Mutating an antibody Fv against a Hyphomicrobiales PH domain-containing protein

The antibody covers a helical surface on a PH domain-containing protein from Hyphomicrobiales, where alanines and aromatic side chains lie among arginines, lysines and a glutamate. All structures and outcomes here are computed rather than measured, so every effect on binding is a prediction.

Target sequence: MSVRPGTERKVPEEQKMDLLERLGALHHALQLGATVEDTQAWMQALVAIRREVEADPASDRYDRETVDVMERKIAELVSEIVAGKAEPDFKPARTWVAALGAAVHRRRSAAAGNGGESGTKLN

Starting Fv: VH: EVQLVQSGAEVKKPGASVKVSCKASGYTFTKYAIHWVRQAPGQGLEWIGYIRPYDGVTTYRRKFQGRVTMTADTSTSTVYMELSSLRSEDTAVYYCARDNYEFGPLGVFAYWGQGTLVTVSS VL: DVQVTQSPSSLSASVGDRVTITCRSSQSISLGIDVNFLSWYLHKPGKAPQLLIYEDDDRASGVPDRFSGSGSGTDFTLTISSLQPEDFATYYCQQSNGLPVTFGQGTKVEIK

This is the structural model for those sequences.
Amino acid sequence: MSVRPGTERKVPEEQKMDLLERLGALHHALQLGATVEDTQAWMQALVAIRREVEADPASDRYDRETVDVMERKIAELVSEIVAGKAEPDFKPARTWVAALGAAVHRRRSAAAGNGGESGTKLN
Amino acid sequence: EVQLVQSGAEVKKPGASVKVSCKASGYTFTKYAIHWVRQAPGQGLEWIGYIRPYDGVTTYRRKFQGRVTMTADTSTSTVYMELSSLRSEDTAVYYCARDNYEFGPLGVFAYWGQGTLVTVSS
Amino acid sequence: DVQVTQSPSSLSASVGDRVTITCRSSQSISLGIDVNFLSWYLHKPGKAPQLLIYEDDDRASGVPDRFSGSGSGTDFTLTISSLQPEDFATYYCQQSNGLPVTFGQGTKVEIK
């Protein structure tokens, strides 16, 4: 019985990848040594990520704005790589991929565990 | 070189409003969110919300919704925070702080105003 | 909302001591991205808070290397390797893995 956790039981393997898994894979891929050819995969990942954020009913304006910034920072990195910059700066792109992952994770935890009044008892 | 300079201390009665200013310099004002954080006597730091100056978008912590309004004046590079229906527990030092990250708030603050004491007493 | 809890609430130490303050967040990213947006601040009476550490272990500009951050998942530490007289203050951890931004309760470090 070869069932992976959660998201992969009812769809083709590639279509089963969860949003947080996509963000993790993208974050890992954004590293020194990446080539122009690698950037095509990143751009495909960005399309999938935005689609999933926009389809998620728990997503809010902050999540969508975070996608906007992440896309901008990855586009800036792609420009550096295509231009042949010797030391492309991966940090802004990696930071904003991680920021989106954090926002999505926090949003899903709130929707699943605390559907009621959240933050009102915060000290 | 980045500087945030706040307006002076205020004394208010319960039920009044206060408007604190935060004038920014040394950077491109419209590129970074300004957050507000307060500290009541004997208490820790409490985040209130932020404003994004280039389009005026705001987000407020739920406990302040309905009582707080943040505005930005790009011609003077100044952000304002107005807190209404003041209570004694609103007595605090109010800080403005610039987000470190361009365009979107991530809530990391290397640059702070000097603080503005707001005292609410009868 | 993500909560962060600091310990201890206060401590007393001598100049030269190694000091460790801990912070635990209620949530983290677990799926191949083991990063919390966790920052540490120093706060002295009458002054604005000062950023020490951001993105878990990055030292802010101008902060001495006796300050270091480390952590995994939901558990983070601030270490002052050799306490100096100017280090007495209240220290706050702060998370921003999304909104609202939340701060720990603070740890007051008193110098003997």

Numbering runs sequentially along each chain, without an antibody scheme. Antibody residues are labelled heavy-chain or light-chain, and numbered residues without a label belong to the target.

Initially, CDR-H3 rests against Tyr62, Arg72, Thr95, Trp96 and Ala99, while CDR-L1 covers Leu23, His27 and Ala98. The antibody also forms salt bridges with Glu65, Lys73 and Lys91. Each mutant is made from and compared with the parent, meaning the best design so far.

1. Changing heavy-chain tyrosine 101 to serine, glycine 104 to tryptophan and leucine 106 to valine is expected to hurt badly. In the parent, the tyrosine lies against Thr95 and the leucine against Trp96 and Ala99. The mutant cannot be placed reliably. Shrinking those side chains while enlarging the glycine may spoil the fit of CDR-H3.

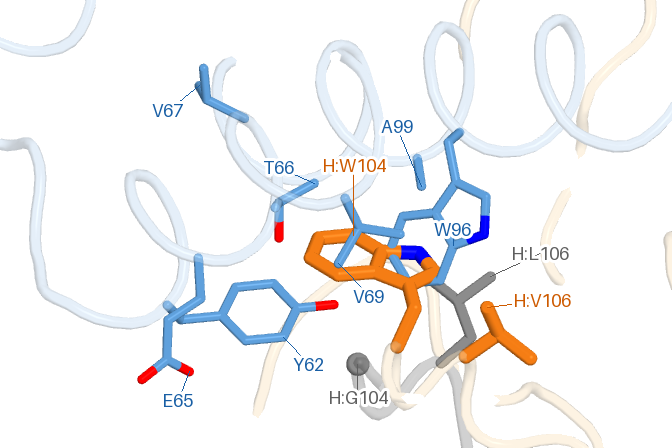
Heavy-chain glycine 104 to tryptophan and leucine 106 to valine are overlaid on the parent pose near Tyr62, Val69 and Trp96, with old side chains gray, new ones orange and target residues blue. Only one of the repeated predictions is pictured each time, with dashes for its possible hydrogen bonds; the text counts only contacts that most of the models share.

2. With heavy-chain arginine 52 to asparagine, plus light-chain leucine 31 to tyrosine, isoleucine 33 to phenylalanine and serine 96 to asparagine, the Fv is predicted to bind much more tightly and becomes the parent. Where the leucine only grazed Leu20, the tyrosine lies against Leu20, Gly101, Ala102 and His105. The phenylalanine keeps Leu23, His27 and Ala98 and adds Gly24. Glycine and alanine leave shallow patches on helices, which plausibly suit flat rings. Both asparagines make only marginal contact, and the arginine's salt bridge to Glu65 goes, although the shifted pose brings heavy-chain Tyr50 against that glutamate. No single mutation can take the credit.

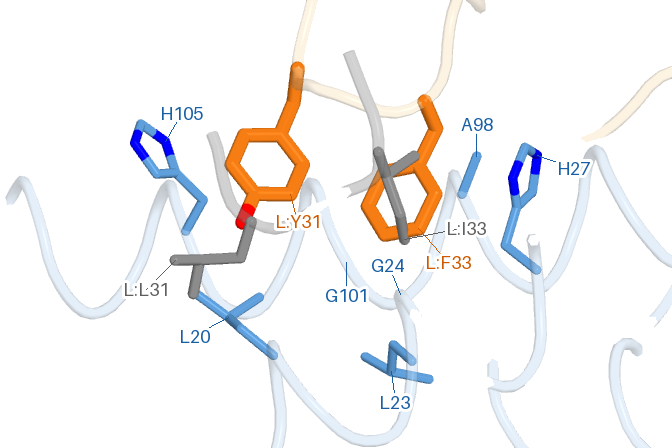
Light-chain isoleucine 33 to phenylalanine and leucine 31 to tyrosine are shown with Leu20, Gly24, His27, Ala98 and His105.

3. Light-chain proline 100 to tyrosine is expected to give a far weaker binder. The proline has no persistent target contact, whereas the tyrosine reaches Ser118. However, the antibody moves, separating heavy-chain Tyr50 from Glu65 and breaking the backbone hydrogen bond from heavy-chain Lys31 to Arg72. The proline may matter for shaping CDR-L3.

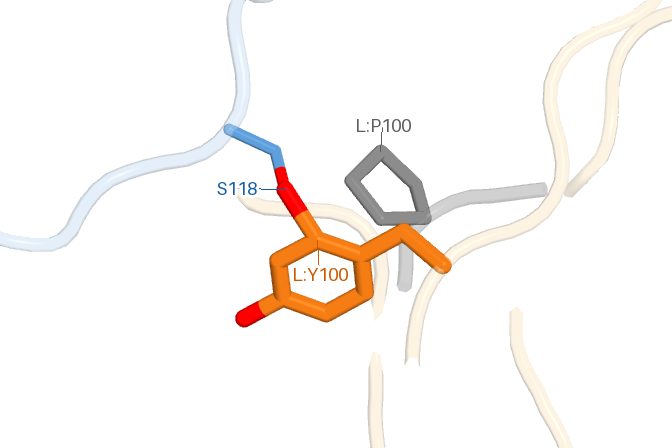
Light-chain proline 100 to tyrosine appears beside Ser118, with the parent overlaid on the new pose.

4. The mutant combining heavy-chain valine 57 to glycine, phenylalanine 103 to isoleucine and leucine 106 to proline is predicted to bind much more weakly. The valine's packing against Arg61 fades, and the proline keeps the leucine's contact with Trp96 but loses Tyr62. In the altered pose, heavy-chain Glu102 pairs with Arg72 but also approaches the like-charged Glu76. Proline's restricted backbone may distort CDR-H3, though its effect is not isolated.

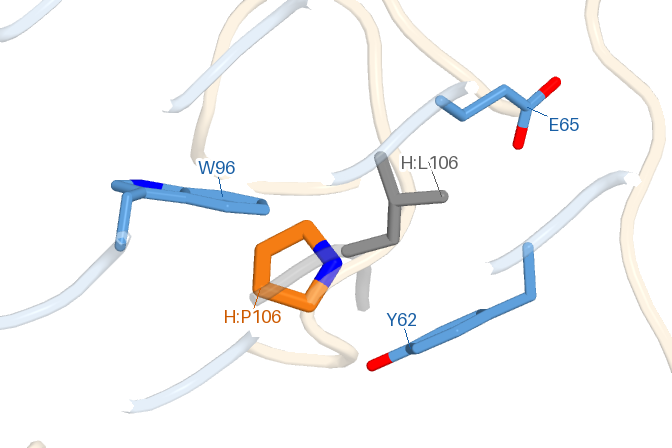
Heavy-chain leucine 106 to proline is shown with Tyr62, Glu65 and Trp96.

5. Heavy-chain aspartate 55 to asparagine and glutamate 102 to tyrosine, with light-chain phenylalanine 33 to leucine and asparagine 97 to aspartate, are expected to hurt severely. No dependable pose emerges. The mutations remove the charge paired with Arg61 and the ring over Gly24, and alter a hydrogen-bond partner of Arg106. Any of these could contribute.

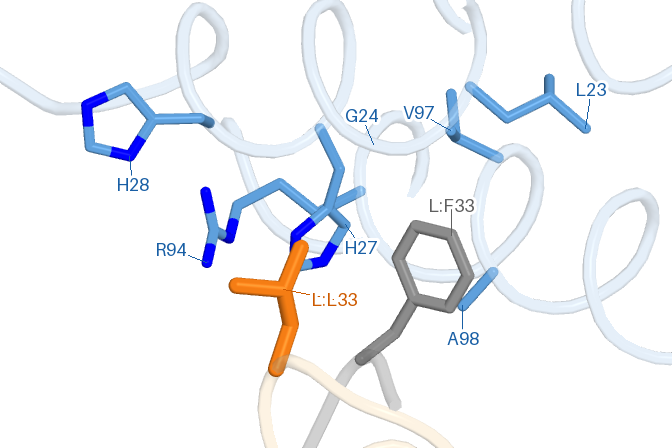
Light-chain phenylalanine 33 to leucine is overlaid on the parent pose near Leu23, Gly24, His27 and Ala98.

6. Combining heavy-chain proline 105 to phenylalanine with light-chain phenylalanine 33 to proline and asparagine 97 to aspartate is expected to make a much weaker binder. The original residues contact Ala99, the patch around Gly24, and Arg106, respectively. The mutant's placement is uncertain, but removing one proline and introducing another could reshape both CDR-H3 and CDR-L1.

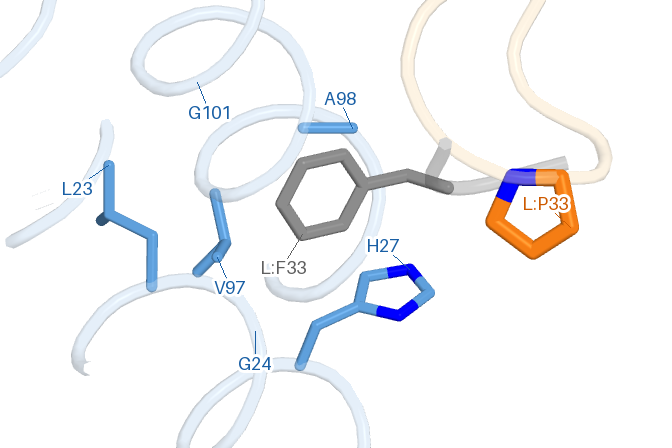
Light-chain phenylalanine 33 to proline is laid onto the parent pose beside Leu23, Gly24, His27 and Ala98.

7. On its own, heavy-chain valine 57 to glycine is expected to help, and it is carried forward. This CDR-H2 position now only brushes Arg61, and the pose shifts, bringing heavy-chain Glu102 near Glu76. Those contacts do not explain the gain, though backbone freedom might. The result suggests that the trouble in mutant 4 involves its CDR-H3 mutations.

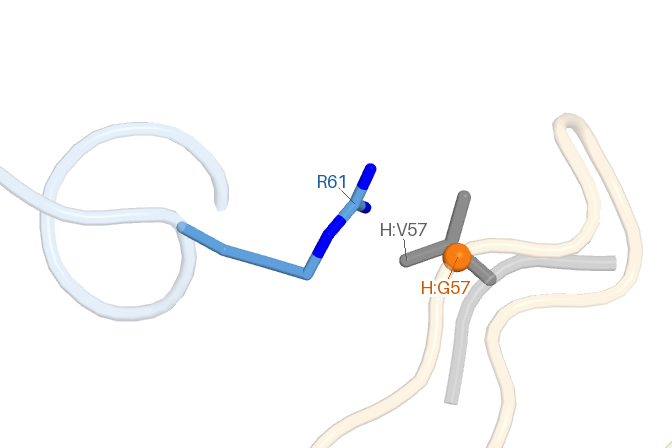
Heavy-chain valine 57 to glycine is shown beside Arg61.

8. With heavy-chain lysine 31 to serine, threonine 58 to glycine and phenylalanine 103 to leucine, the Fv is predicted to bind more tightly and takes over as parent. The serine preserves the backbone hydrogen bond to Arg72 while removing a positive charge near it. The glycine remains marginal to Arg61, and the leucine gives up a faint contact with Trp96. Some packing on Trp96 and Leu20 is lost elsewhere, but heavy-chain Glu102 no longer crowds Glu76. Reduced charge repulsion may underlie the combined gain.

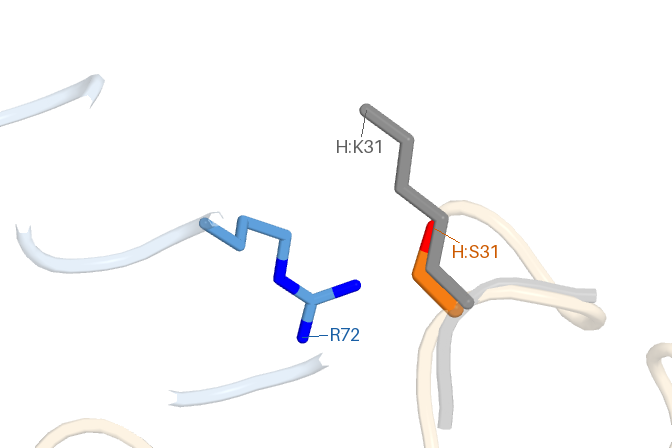
Heavy-chain lysine 31 to serine is shown beside Arg72.

9. Heavy-chain tyrosine 101 to valine, together with light-chain tyrosine 31 to tryptophan, phenylalanine 33 to tyrosine and aspartate 58 to methionine, is expected to hurt. The valine holds Trp96 but loses Val69, and the methionine forfeits the salt bridge to Lys91. Although the tryptophan spreads across Leu20, His27 and Ala98, the new tyrosine leaves the patch that phenylalanine covered. The two enlarged rings may compete for space.

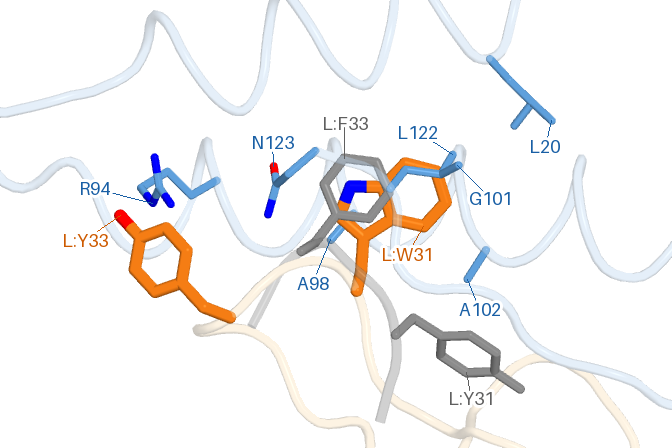
Light-chain tyrosine 31 to tryptophan and phenylalanine 33 to tyrosine appear with Leu20, Arg94, Ala98 and Ala102.

10. Mutating heavy-chain serine 31 to lysine, glycine 57 to aspartate and glycine 58 to threonine, plus light-chain phenylalanine 33 to methionine, is expected to yield a far weaker binder. The two reversions leave their own contacts unchanged. The aspartate leans on Arg61 without forming a salt bridge, and the methionine retains Leu23, His27 and Ala98 but misses Gly24. Losing CDR-H2 flexibility or the flat ring could each play a part.

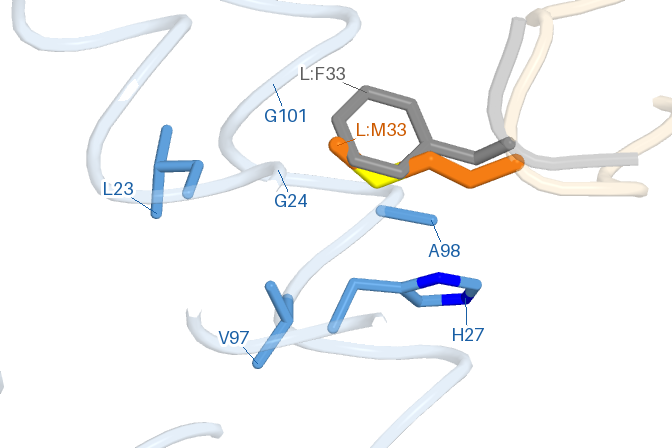
Light-chain phenylalanine 33 to methionine is shown with Leu23, Gly24, His27 and Ala98.

11. An Fv carrying heavy-chain glycine 58 to tryptophan and proline 105 to methionine, with light-chain asparagine 97 to tryptophan, is predicted to bind far more weakly. The methionine trades the proline's packing on Trp96 and Ala99 for Tyr62, and the light-chain tryptophan covers Ala102 and His105 as well as Arg106. The added bulk may drive the accompanying shift, which costs heavy-chain contacts with Glu65 and Arg72.

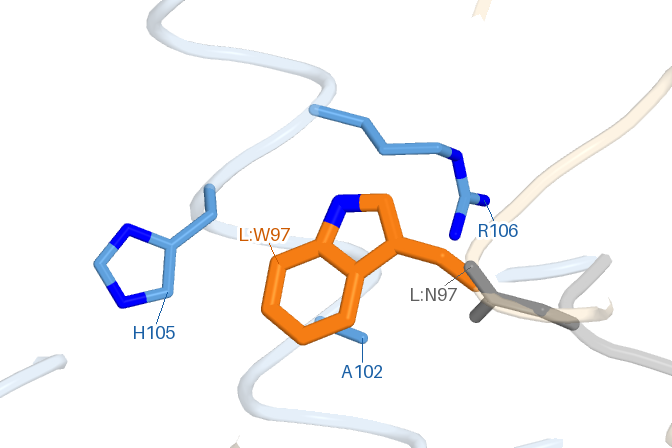
Light-chain asparagine 97 to tryptophan is drawn with Ala102, His105 and Arg106.

12. The single mutation of heavy-chain tyrosine 101 to phenylalanine is expected to hurt greatly. Packing and the backbone hydrogen bond to Trp96 survive, but contact with Val69 does not. As the pose moves, the heavy chain also loses its hydrogen bond to Arg72 and salt bridge to Lys73. Only the ring hydroxyl is removed, so it probably helps position the loop, although it has no evident target partner.

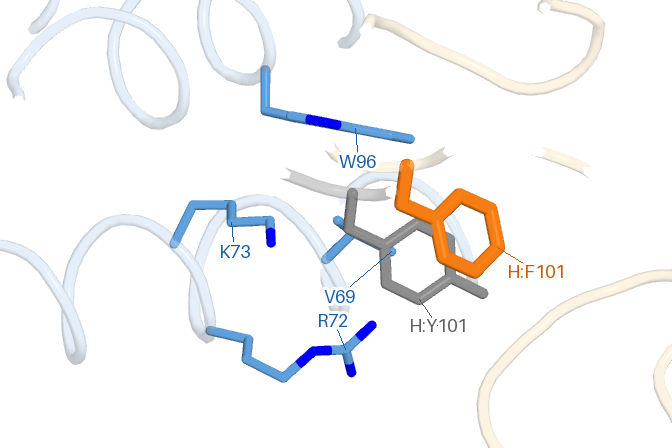
Heavy-chain tyrosine 101 to phenylalanine appears among Val69, Arg72, Lys73 and Trp96.

13. Heavy-chain leucine 106 to glutamine is predicted to leave binding about the same, and the parent keeps its leucine. Glutamine still rests against Tyr62 and adds a hydrogen bond to Glu65. That bond may merely repay the cost of stripping water from the amide.

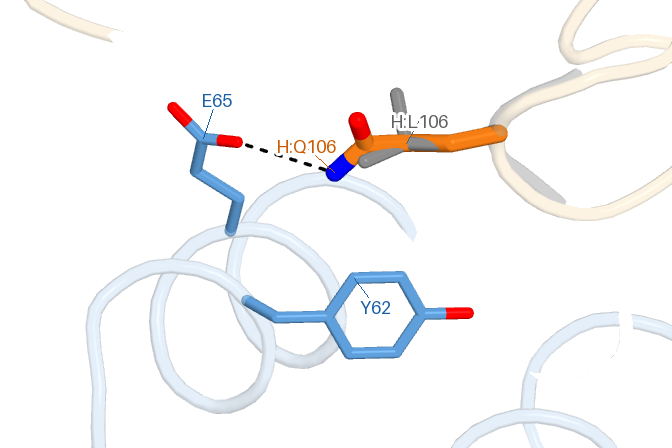
Heavy-chain leucine 106 to glutamine is shown with Tyr62 and Glu65.

14. With heavy-chain aspartate 55 to serine and glycine 58 to isoleucine, plus light-chain valine 35 to alanine and phenylalanine 37 to tyrosine, the mutant is expected to be a much weaker binder. The serine, isoleucine and tyrosine make hydrogen bonds to Glu65, Arg61 and the Ala99 backbone, respectively. However, the salt bridge to Arg61 disappears, and both light-chain positions let go of Ala98. The new bonds apparently cannot compensate.

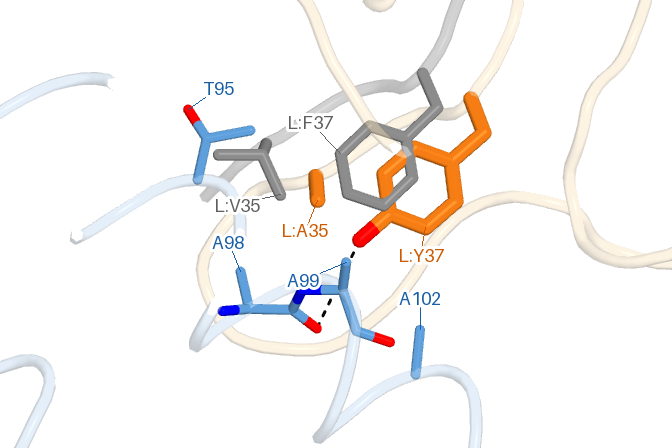
Light-chain phenylalanine 37 to tyrosine and valine 35 to alanine appear with Thr95, Ala98, Ala99 and Ala102.

15. Together, heavy-chain glycine 57 to tryptophan, glutamate 102 to tyrosine and glycine 104 to valine are expected to hurt a great deal. The tryptophan packs against Arg61 and the target's tail from Gly119 to Lys121, while the valine only skims Trp96. The Lys73 salt bridge is gone, and the shifted antibody loses hydrogen bonds to Glu65 and Arg72. Tail contacts seem a poor substitute for these.

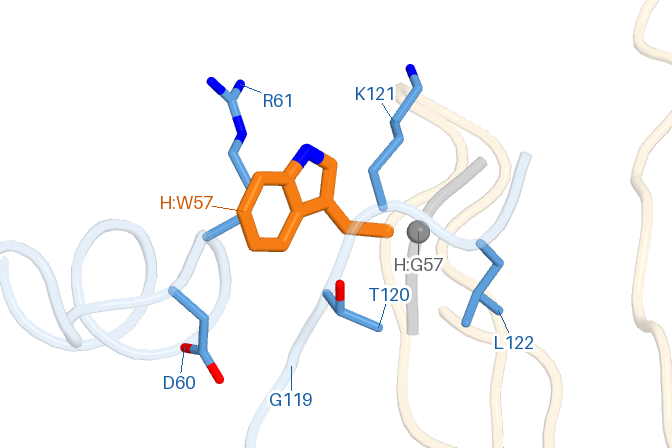
Heavy-chain glycine 57 to tryptophan is shown near Arg61 and Gly119 through Leu122, with the parent overlaid on the new pose.

16. After heavy-chain glycine 104 to methionine, with light-chain aspartate 58 to glutamate and leucine 99 to methionine, the Fv is predicted to bind much more weakly. Where glycine made little contact, methionine meets Tyr62, Glu65, Val69 and Trp96. The glutamate preserves the Lys91 salt bridge, but the light-chain methionine loses Tyr62. The pose changes and hydrogen bonds to Glu65 and Arg72 break, so filling the space beside the glycine may push the heavy chain out of position.

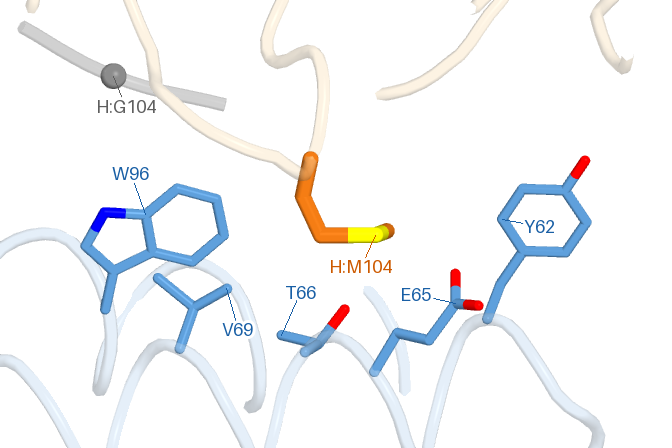
Heavy-chain glycine 104 to methionine appears with Tyr62, Glu65, Val69 and Trp96, with the parent laid onto the new pose.

17. Heavy-chain tyrosine 101 to isoleucine is expected to give a weaker binder. Isoleucine retains packing on Val69 and Trp96 and the backbone hydrogen bond to Trp96, and it adds Lys73. The contacts do not account for the loss, which is consistent with a preference for tyrosine's hydroxyl-bearing ring.

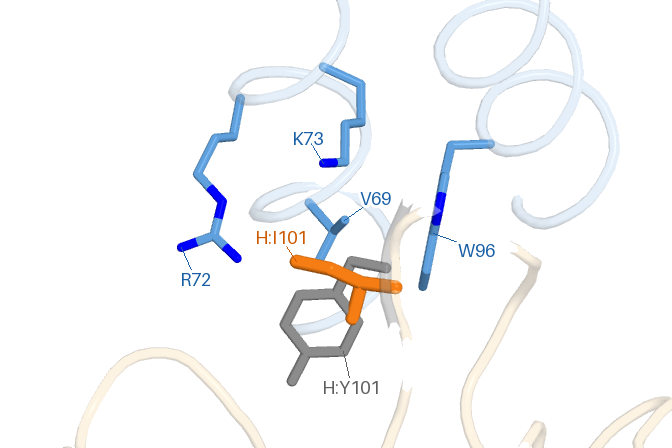
Heavy-chain tyrosine 101 to isoleucine is drawn with Val69, Arg72, Lys73 and Trp96.

The best design overall is mutant 8, which includes the mutations of mutants 2 and 7. Its interface is modelled with confidence, and it is predicted to bind far more tightly than the starting Fv.

Final Fv: VH: EVQLVQSGAEVKKPGASVKVSCKASGYTFTSYAIHWVRQAPGQGLEWIGYINPYDGGGTYRRKFQGRVTMTADTSTSTVYMELSSLRSEDTAVYYCARDNYELGPLGVFAYWGQGTLVTVSS VL: DVQVTQSPSSLSASVGDRVTITCRSSQSISYGFDVNFLSWYLHKPGKAPQLLIYEDDDRASGVPDRFSGSGSGTDFTLTISSLQPEDFATYYCQQNNGLPVTFGQGTKVEIK

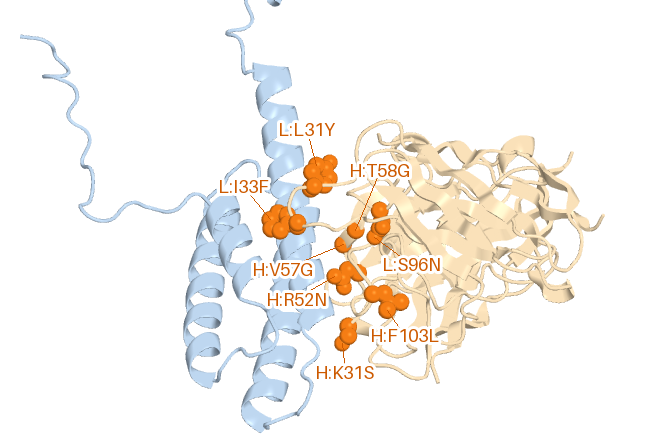
The whole final complex shows the target in pale blue, the antibody in pale orange and side chains that differ from the start as orange spheres.

Against this target, the predictions favor flat rings over the shallow helical patches: light-chain Tyr31 on Ala102 and His105, and light-chain Phe33 around Gly24, though neither is tested alone. Nonpolar light-chain Val35 and Phe37 cover Ala98, and light-chain Leu99 meets Tyr62. The clearest side-chain preferences are heavy-chain Tyr101, against Val69 and Trp96, and light-chain Pro100, probably for loop shape. Heavy-chain Pro105 sits on Trp96 and Ala99, while heavy-chain position 106 accepts leucine or glutamine against Tyr62.

Around this packing, the favored design matches the target's charges. Heavy-chain Asp55 and Glu102 pair with target Arg61 and Lys73, and light-chain Asp58 with Lys91. Hydrogen bonds join heavy-chain Tyr50 and Asn52 to target Glu65, the heavy-chain Ser31 backbone to Arg72, and light-chain Asn97 to Arg106. The predictions also favor glycine at heavy-chain position 57 and, less certainly, at 58 and 104. They argue against adding bulk there, reaching for the target's tail, or gaining local contacts at the expense of the hold on Glu65 and Arg72.